Interviewer: An arginine on a target helix is surrounded by side chains from both antibody chains. What are we looking at?

Designer: A CbiX/SirB N-terminal domain-containing protein from a Leptospiraceae bacterium, paired with an antibody Fv. All structures and binding outcomes here are computed, not measured.

Interviewer: The target sequence is: MRSNRGFILLDHGSRRAEANAVVEAVAGEIQNRRPDLSVAWAHLEICPPDLRSVVANMAEDGKREIIVHPFMLAPGKHAARDIPGLVATLESEYPQISFRVTAPIGAHPDLATIVLDRAKV

The starting Fv, numbered sequentially along each chain, is: VH: EVQLLESGGGLEQPGGSLRLSCVVSGFTGRPDQMNWVRQAPGKGLEWVAIIQRILGSTYHADSVKGRFTISRDDSKNTLFLQMNNLRAEDTAVYYCTTLHWDDDDEMSVFWGQGTLVTVSS VL: DIVMTQSPLSLPVSPGEPASISCRSTQSLLTDGYDLLDWYLQKPGQSPQLLIYLADNRASGVPDRFSGSGSGTYFTLKISRVEAEDFGVYYCVQSLKYPITFGQGTKLEIK

Structure prediction before any mutation:
Amino acid sequence: MRSNRGFILLDHGSRRAEANAVVEAVAGEIQNRRPDLSVAWAHLEICPPDLRSVVANMAEDGKREIIVHPFMLAPGKHAARDIPGLVATLESEYPQISFRVTAPIGAHPDLATIVLDRAKV
Amino acid sequence: EVQLLESGGGLEQPGGSLRLSCVVSGFTGRPDQMNWVRQAPGKGLEWVAIIQRILGSTYHADSVKGRFTISRDDSKNTLFLQMNNLRAEDTAVYYCTTLHWDDDDEMSVFWGQGTLVTVSS
Amino acid sequence: DIVMTQSPLSLPVSPGEPASISCRSTQSLLTDGYDLLDWYLQKPGQSPQLLIYLADNRASGVPDRFSGSGSGTYFTLKISRVEAEDFGVYYCVQSLKYPITFGQGTKLEIK
């Protein structure tokens, strides 16, 4: 068994380490549930790792497909334009890799379950 | 107010070189994107190249790839287009543009007045 | 490449009348709930100016007689009442994929 797909959680990045730890923890949980994926996280800005460096590592590991998930509840107009441009640049630099950008977390129905669980109601 | 001032256009022979400059004033920080867009006489708009704030990523149109290079000097807030191995079909007015997002997630785009490049024997 | 096709290419209109320009892309421009489609006007002898971004957002300073609509592969720019300063060439442009591509332009001209 070899050759799994790359899967990257991409957030904005933060100066606060506690905020950046969230995407890392979720990436770890996804990796535990999906050992067939190579799961990582990246930040658009502010702090390492950035998307380019994570993609470079995956390319070195021989990944031929990379899925990018915007780890954002409500990405705005700014992110909606930035993420495709960034991915288009990486497609140009890594023509051997197929990239796909998924829908963001958004208002996914399971968020209501999470909120009620946190509120213990 | 954001103002863009282009320079460096002129008459050149096929195979020659020109360097276009675009000075951005009235804006503190970096524009989110900077582009060169050209318009041949009597024709429509054609995108030439982009440089993005995130990662400093660049991309060039196939018609100019390998001959033109977009670059930026952040300390002087200046965009450049190095044009080598010029061809008659590069004859056009060259515009620089800057794309900005404000704190309210509103987009603005500013254009220079254009600089004419003429390539003929 | 994503091809952008405008219709009509020439639109004669009398001042005071409405105008409608369409733009069609060979691929969906929709990502994350936004369409990466912008509209520009180039008046005679001037640089282009942004009118509408992300399909339906009016740029600052653009009069409310301009509106954008559509999603996916088909987009429309409407002018509810054409004024003298509205004449020129209108372009749509997509920024979802590189190369960034413009439509051919629609010349709005006096009937």

That arginine is target Arg81. The first step swaps heavy-chain Tyr59 to Thr. What happens?

Designer: It ranks about the same, so the parent, our best design so far, stays. The CDR-H2 ring rests against target Ser92, while threonine only grazes Thr89 and Ser92. That ring contact seems dispensable.

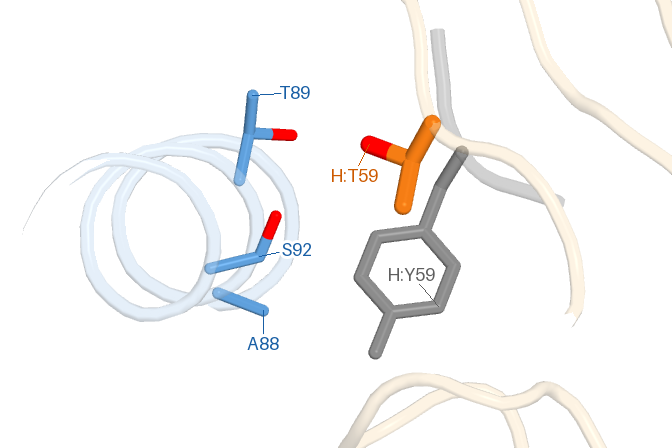
Heavy-chain Tyr59 to Thr near target Ala88, Thr89 and Ser92, with the old side chain gray, the new orange and the target blue. Throughout, dashed lines are the polar contacts of just the one model drawn; only those that persist from model to model count as bonds in the text.

Interviewer: What about heavy-chain Thr58 to Tyr with light-chain Tyr34 to Ser?

Designer: The pair ranks worse and is dropped. Thr58 hardly reaches the target, whereas Tyr34 in CDR-L1 lies against target Gly76, Lys77 and Ala80. Losing that ring may hurt, but the variant has no reliable modelled pose, and neither swap can be singled out.

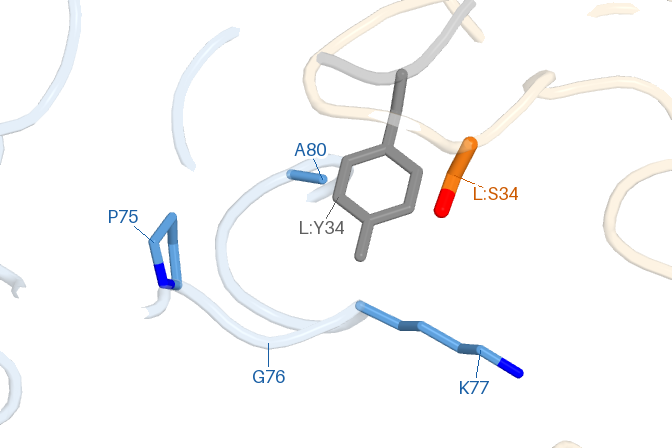
Light-chain Tyr34 to Ser near target Pro75, Gly76, Lys77 and Ala80.

Interviewer: And heavy-chain Ser57 to Gly?

Designer: It ranks better and becomes the parent. Serine's packing on target Thr89 dwindles to a light touch, but heavy-chain Leu55 gains a backbone hydrogen bond to target Arg52. Glycine's flexibility may let CDR-H2 settle differently.

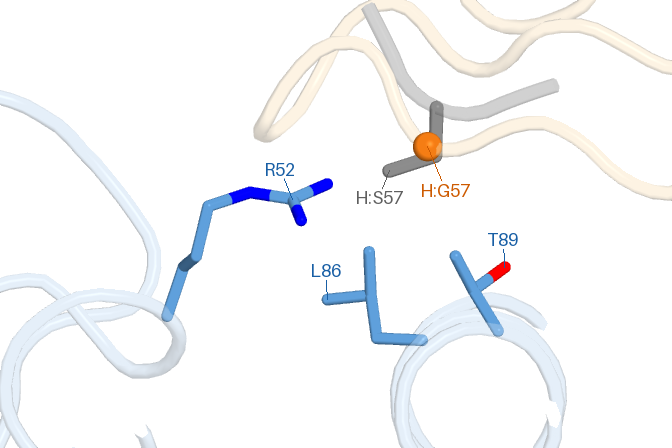
Heavy-chain Ser57 to Gly near target Arg52, Leu86 and Thr89.

Interviewer: In CDR-H3, heavy-chain Asp105 to Gln?

Designer: The ranking holds level, and Asp105 stays. Aspartate hydrogen-bonds to the backbone of target Lys77 and His78. Glutamine keeps the Lys77 bond and packs along Gly76 to His78, perhaps an even trade.

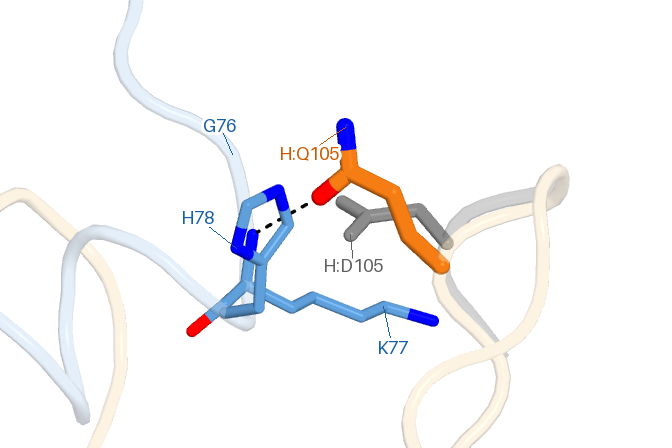
Heavy-chain Asp105 to Gln near target Gly76, Lys77 and His78.

Interviewer: Then heavy-chain Leu55 to Gln with light-chain Asp32 to Ile?

Designer: This is a far better predicted binder, and both swaps carry forward. Gln55 retains leucine's packing on target Asp50 and Leu86 while hydrogen-bonding to the backbone of His43, Leu44 and Arg52. In CDR-L1, Asp32 packs only against target Pro104, but isoleucine nestles among Pro70, Pro75, Ala80, Ile83, Pro84, Val101 and Pro104. An amide suits exposed backbone and a hydrocarbon suits a nonpolar pocket, so either or both could contribute.

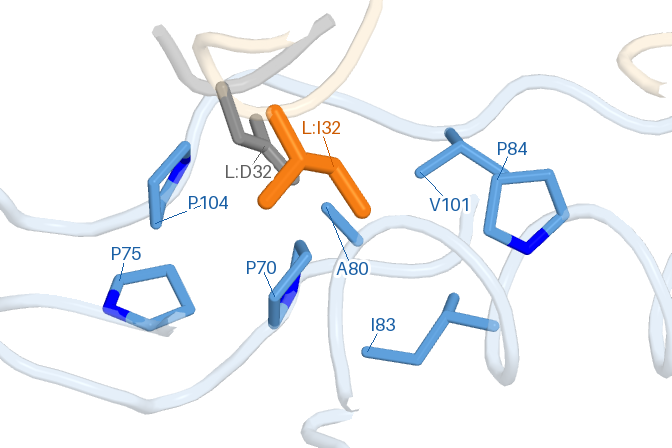
Light-chain Asp32 to Ile among target Pro70, Pro75, Ala80, Ile83, Pro84, Val101 and Pro104.

Interviewer: How do heavy-chain Gln52 to His and Asp105 to Asn fare together?

Designer: They rank alongside the parent, which stands. Histidine rests on target Gly85 in place of glutamine's hydrogen bond to its backbone, and asparagine just brushes Lys77 and His78. Those lost bonds apparently matter little.

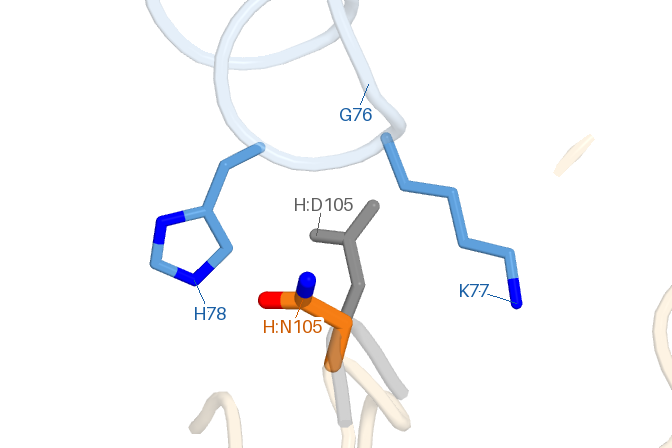
Heavy-chain Asp105 to Asn near target Gly76, Lys77 and His78.

Interviewer: Heavy-chain Thr58 to Glu?

Designer: The ranking hardly moves, so threonine remains. Both side chains only skim target Thr89, probably leaving the new charge little to act on.

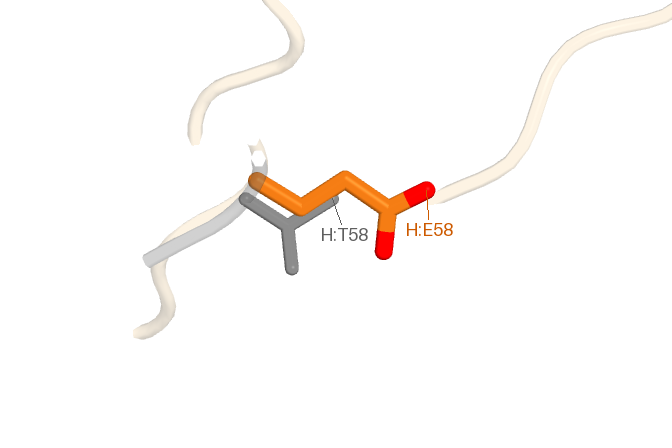
Heavy-chain Thr58 to Glu, with no target residue close enough to draw.

Interviewer: What comes of heavy-chain Gln33 to Glu with light-chain Tyr98 to Arg?

Designer: They rank better and form the new parent. In CDR-H1, Gln33 scarcely meets target Arg81, while glutamate packs against it and makes a salt bridge, despite the like charge of nearby Asp82. In CDR-L3, packing shifts from target Ala88 and Thr89 to Gly85 and Ala88. The salt bridge is a plausible cause, though this step cannot separate the swaps.

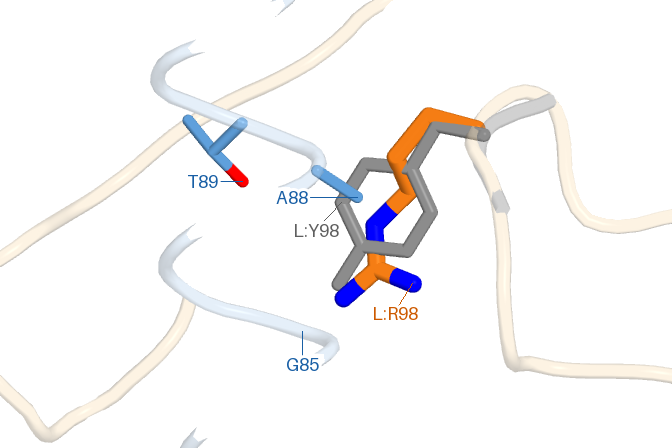
Light-chain Tyr98 to Arg near target Gly85, Ala88 and Thr89.

Interviewer: And light-chain Ile32 to Arg?

Designer: That makes a far poorer predicted binder, so isoleucine stays. Arginine still reaches target Pro70, Ile83, Pro84 and Pro104 but loses Pro75, Ala80 and Val101. Like the earlier aspartate, it brings charge to a nonpolar pocket, which likely explains the penalty.

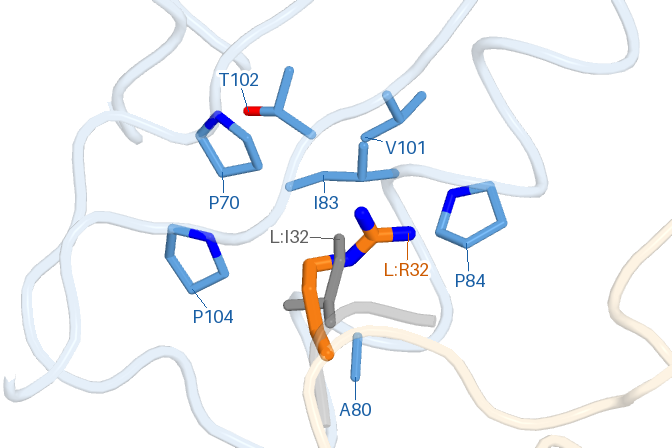
Light-chain Ile32 to Arg near target Pro70, Ala80, Ile83, Pro84, Val101, Thr102 and Pro104.

Interviewer: What if light-chain Arg98 goes back to Tyr?

Designer: It ranks about even, and the parent keeps arginine. Both residues cover target Gly85 and Ala88, with tyrosine adding Thr89. Since this reversal costs nothing evident, heavy-chain Glu33 probably supplies the earlier pair's gain.

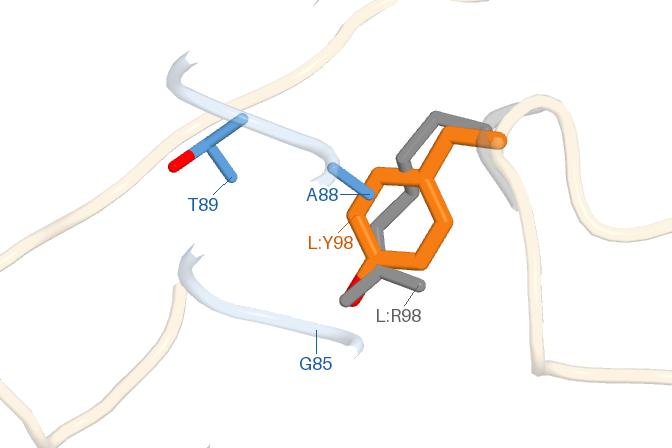
Light-chain Arg98 to Tyr near target Gly85, Ala88 and Thr89.

Interviewer: Heavy-chain Trp101 to Phe?

Designer: Predicted binding is much the same, and tryptophan is retained. Either CDR-H3 ring lies against target Lys77, His78 and Arg81, so the smaller aromatic seems sufficient.

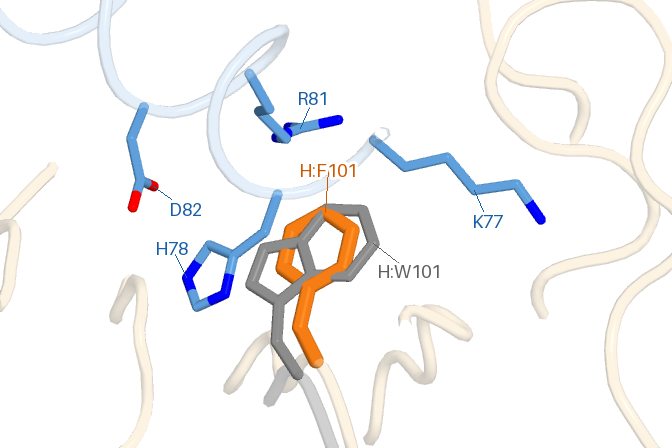
Heavy-chain Trp101 to Phe near target Lys77, His78, Arg81 and Asp82.

Interviewer: How about light-chain Leu54 to Ile?

Designer: It ties with the parent and is left out. Both isomers pack on target Lys77 from CDR-L2. Light-chain Asn57 loses its hydrogen bond to that lysine, but light-chain Tyr53 gains packing there, perhaps compensating.

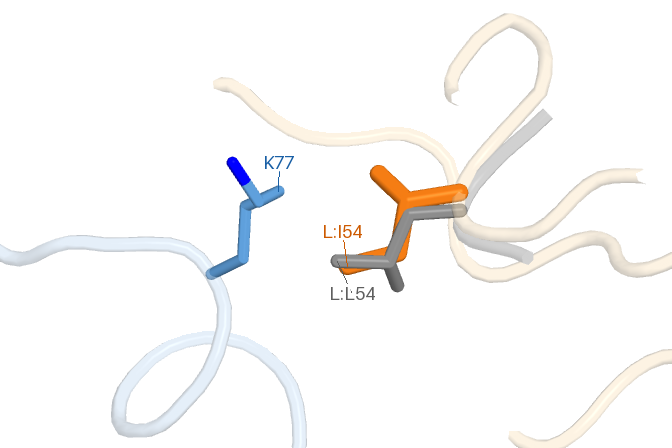
Light-chain Leu54 to Ile beside target Lys77.

Interviewer: Now heavy-chain Gln52 to Arg with light-chain Arg98 to Tyr?

Designer: They rank neither better nor worse, leaving the parent in place. Position 52 trades a hydrogen bond to target Thr89 for a salt bridge with Asp82 and packing on Gly85, while Tyr98 bonds to Thr89 instead. The contacts don't explain why this salt bridge brings no gain.

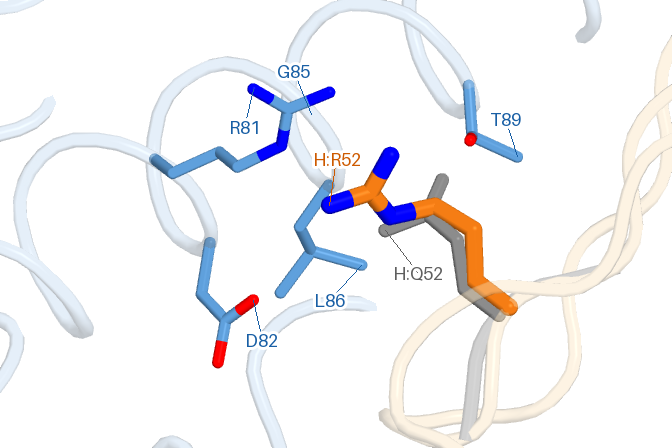
Heavy-chain Gln52 to Arg near target Arg81, Asp82, Gly85, Leu86 and Thr89.

Interviewer: And heavy-chain Trp101 to Phe with light-chain Arg98 to Tyr?

Designer: The combination ranks level, like each swap alone, and is not kept. Phenylalanine preserves the packing on target Lys77, His78 and Arg81, and tyrosine that on Gly85 and Ala88, adding Thr89. Similar coverage may explain the tie.

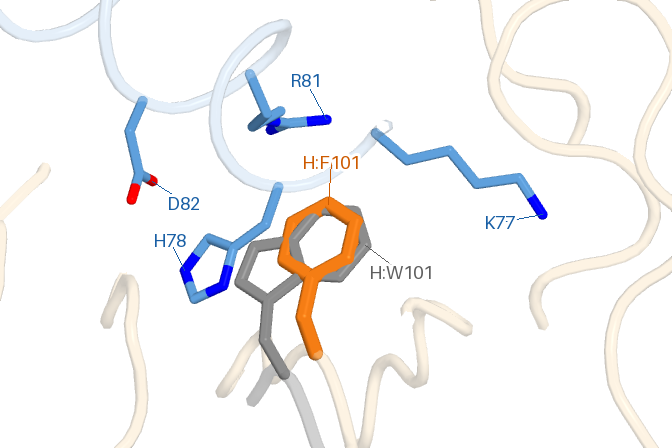
Heavy-chain Trp101 to Phe, from the paired swap, near target Lys77, His78, Arg81 and Asp82.

Interviewer: Which design comes out best?

Designer: The one with heavy-chain Glu33, Gln55 and Gly57 and light-chain Ile32 and Arg98. It ranks far better than the start, with a confidently predicted interface: VH: EVQLLESGGGLEQPGGSLRLSCVVSGFTGRPDEMNWVRQAPGKGLEWVAIIQRIQGGTYHADSVKGRFTISRDDSKNTLFLQMNNLRAEDTAVYYCTTLHWDDDDEMSVFWGQGTLVTVSS VL: DIVMTQSPLSLPVSPGEPASISCRSTQSLLTIGYDLLDWYLQKPGQSPQLLIYLADNRASGVPDRFSGSGSGTYFTLKISRVEAEDFGVYYCVQSLKRPITFGQGTKLEIK

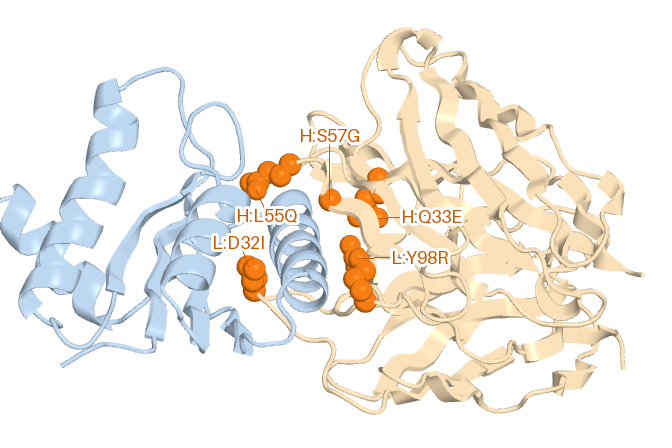
The whole final complex, target pale blue and binder pale orange, with side chains that differ from the start as orange spheres.

Interviewer: So what does this target want?

Designer: The predictions favor a branched nonpolar side chain at light-chain 32, filling the pocket around target Ile83 and Val101. They favor an acid at heavy-chain 33, joining light-chain Asp38 around target Arg81, and glycine at heavy-chain 57. An amide at heavy-chain 55 fits the exposed target backbone, though its benefit is never isolated.

Either tryptophan or phenylalanine serves at heavy-chain 101, against target Lys77, His78 and Arg81. Heavy-chain 52, 59 and 105 and light-chain 54 and 98 tolerate the alternatives tried. Be wary of combining a ring at heavy-chain 58 with loss of light-chain Tyr34, and above all avoid charge at light-chain 32.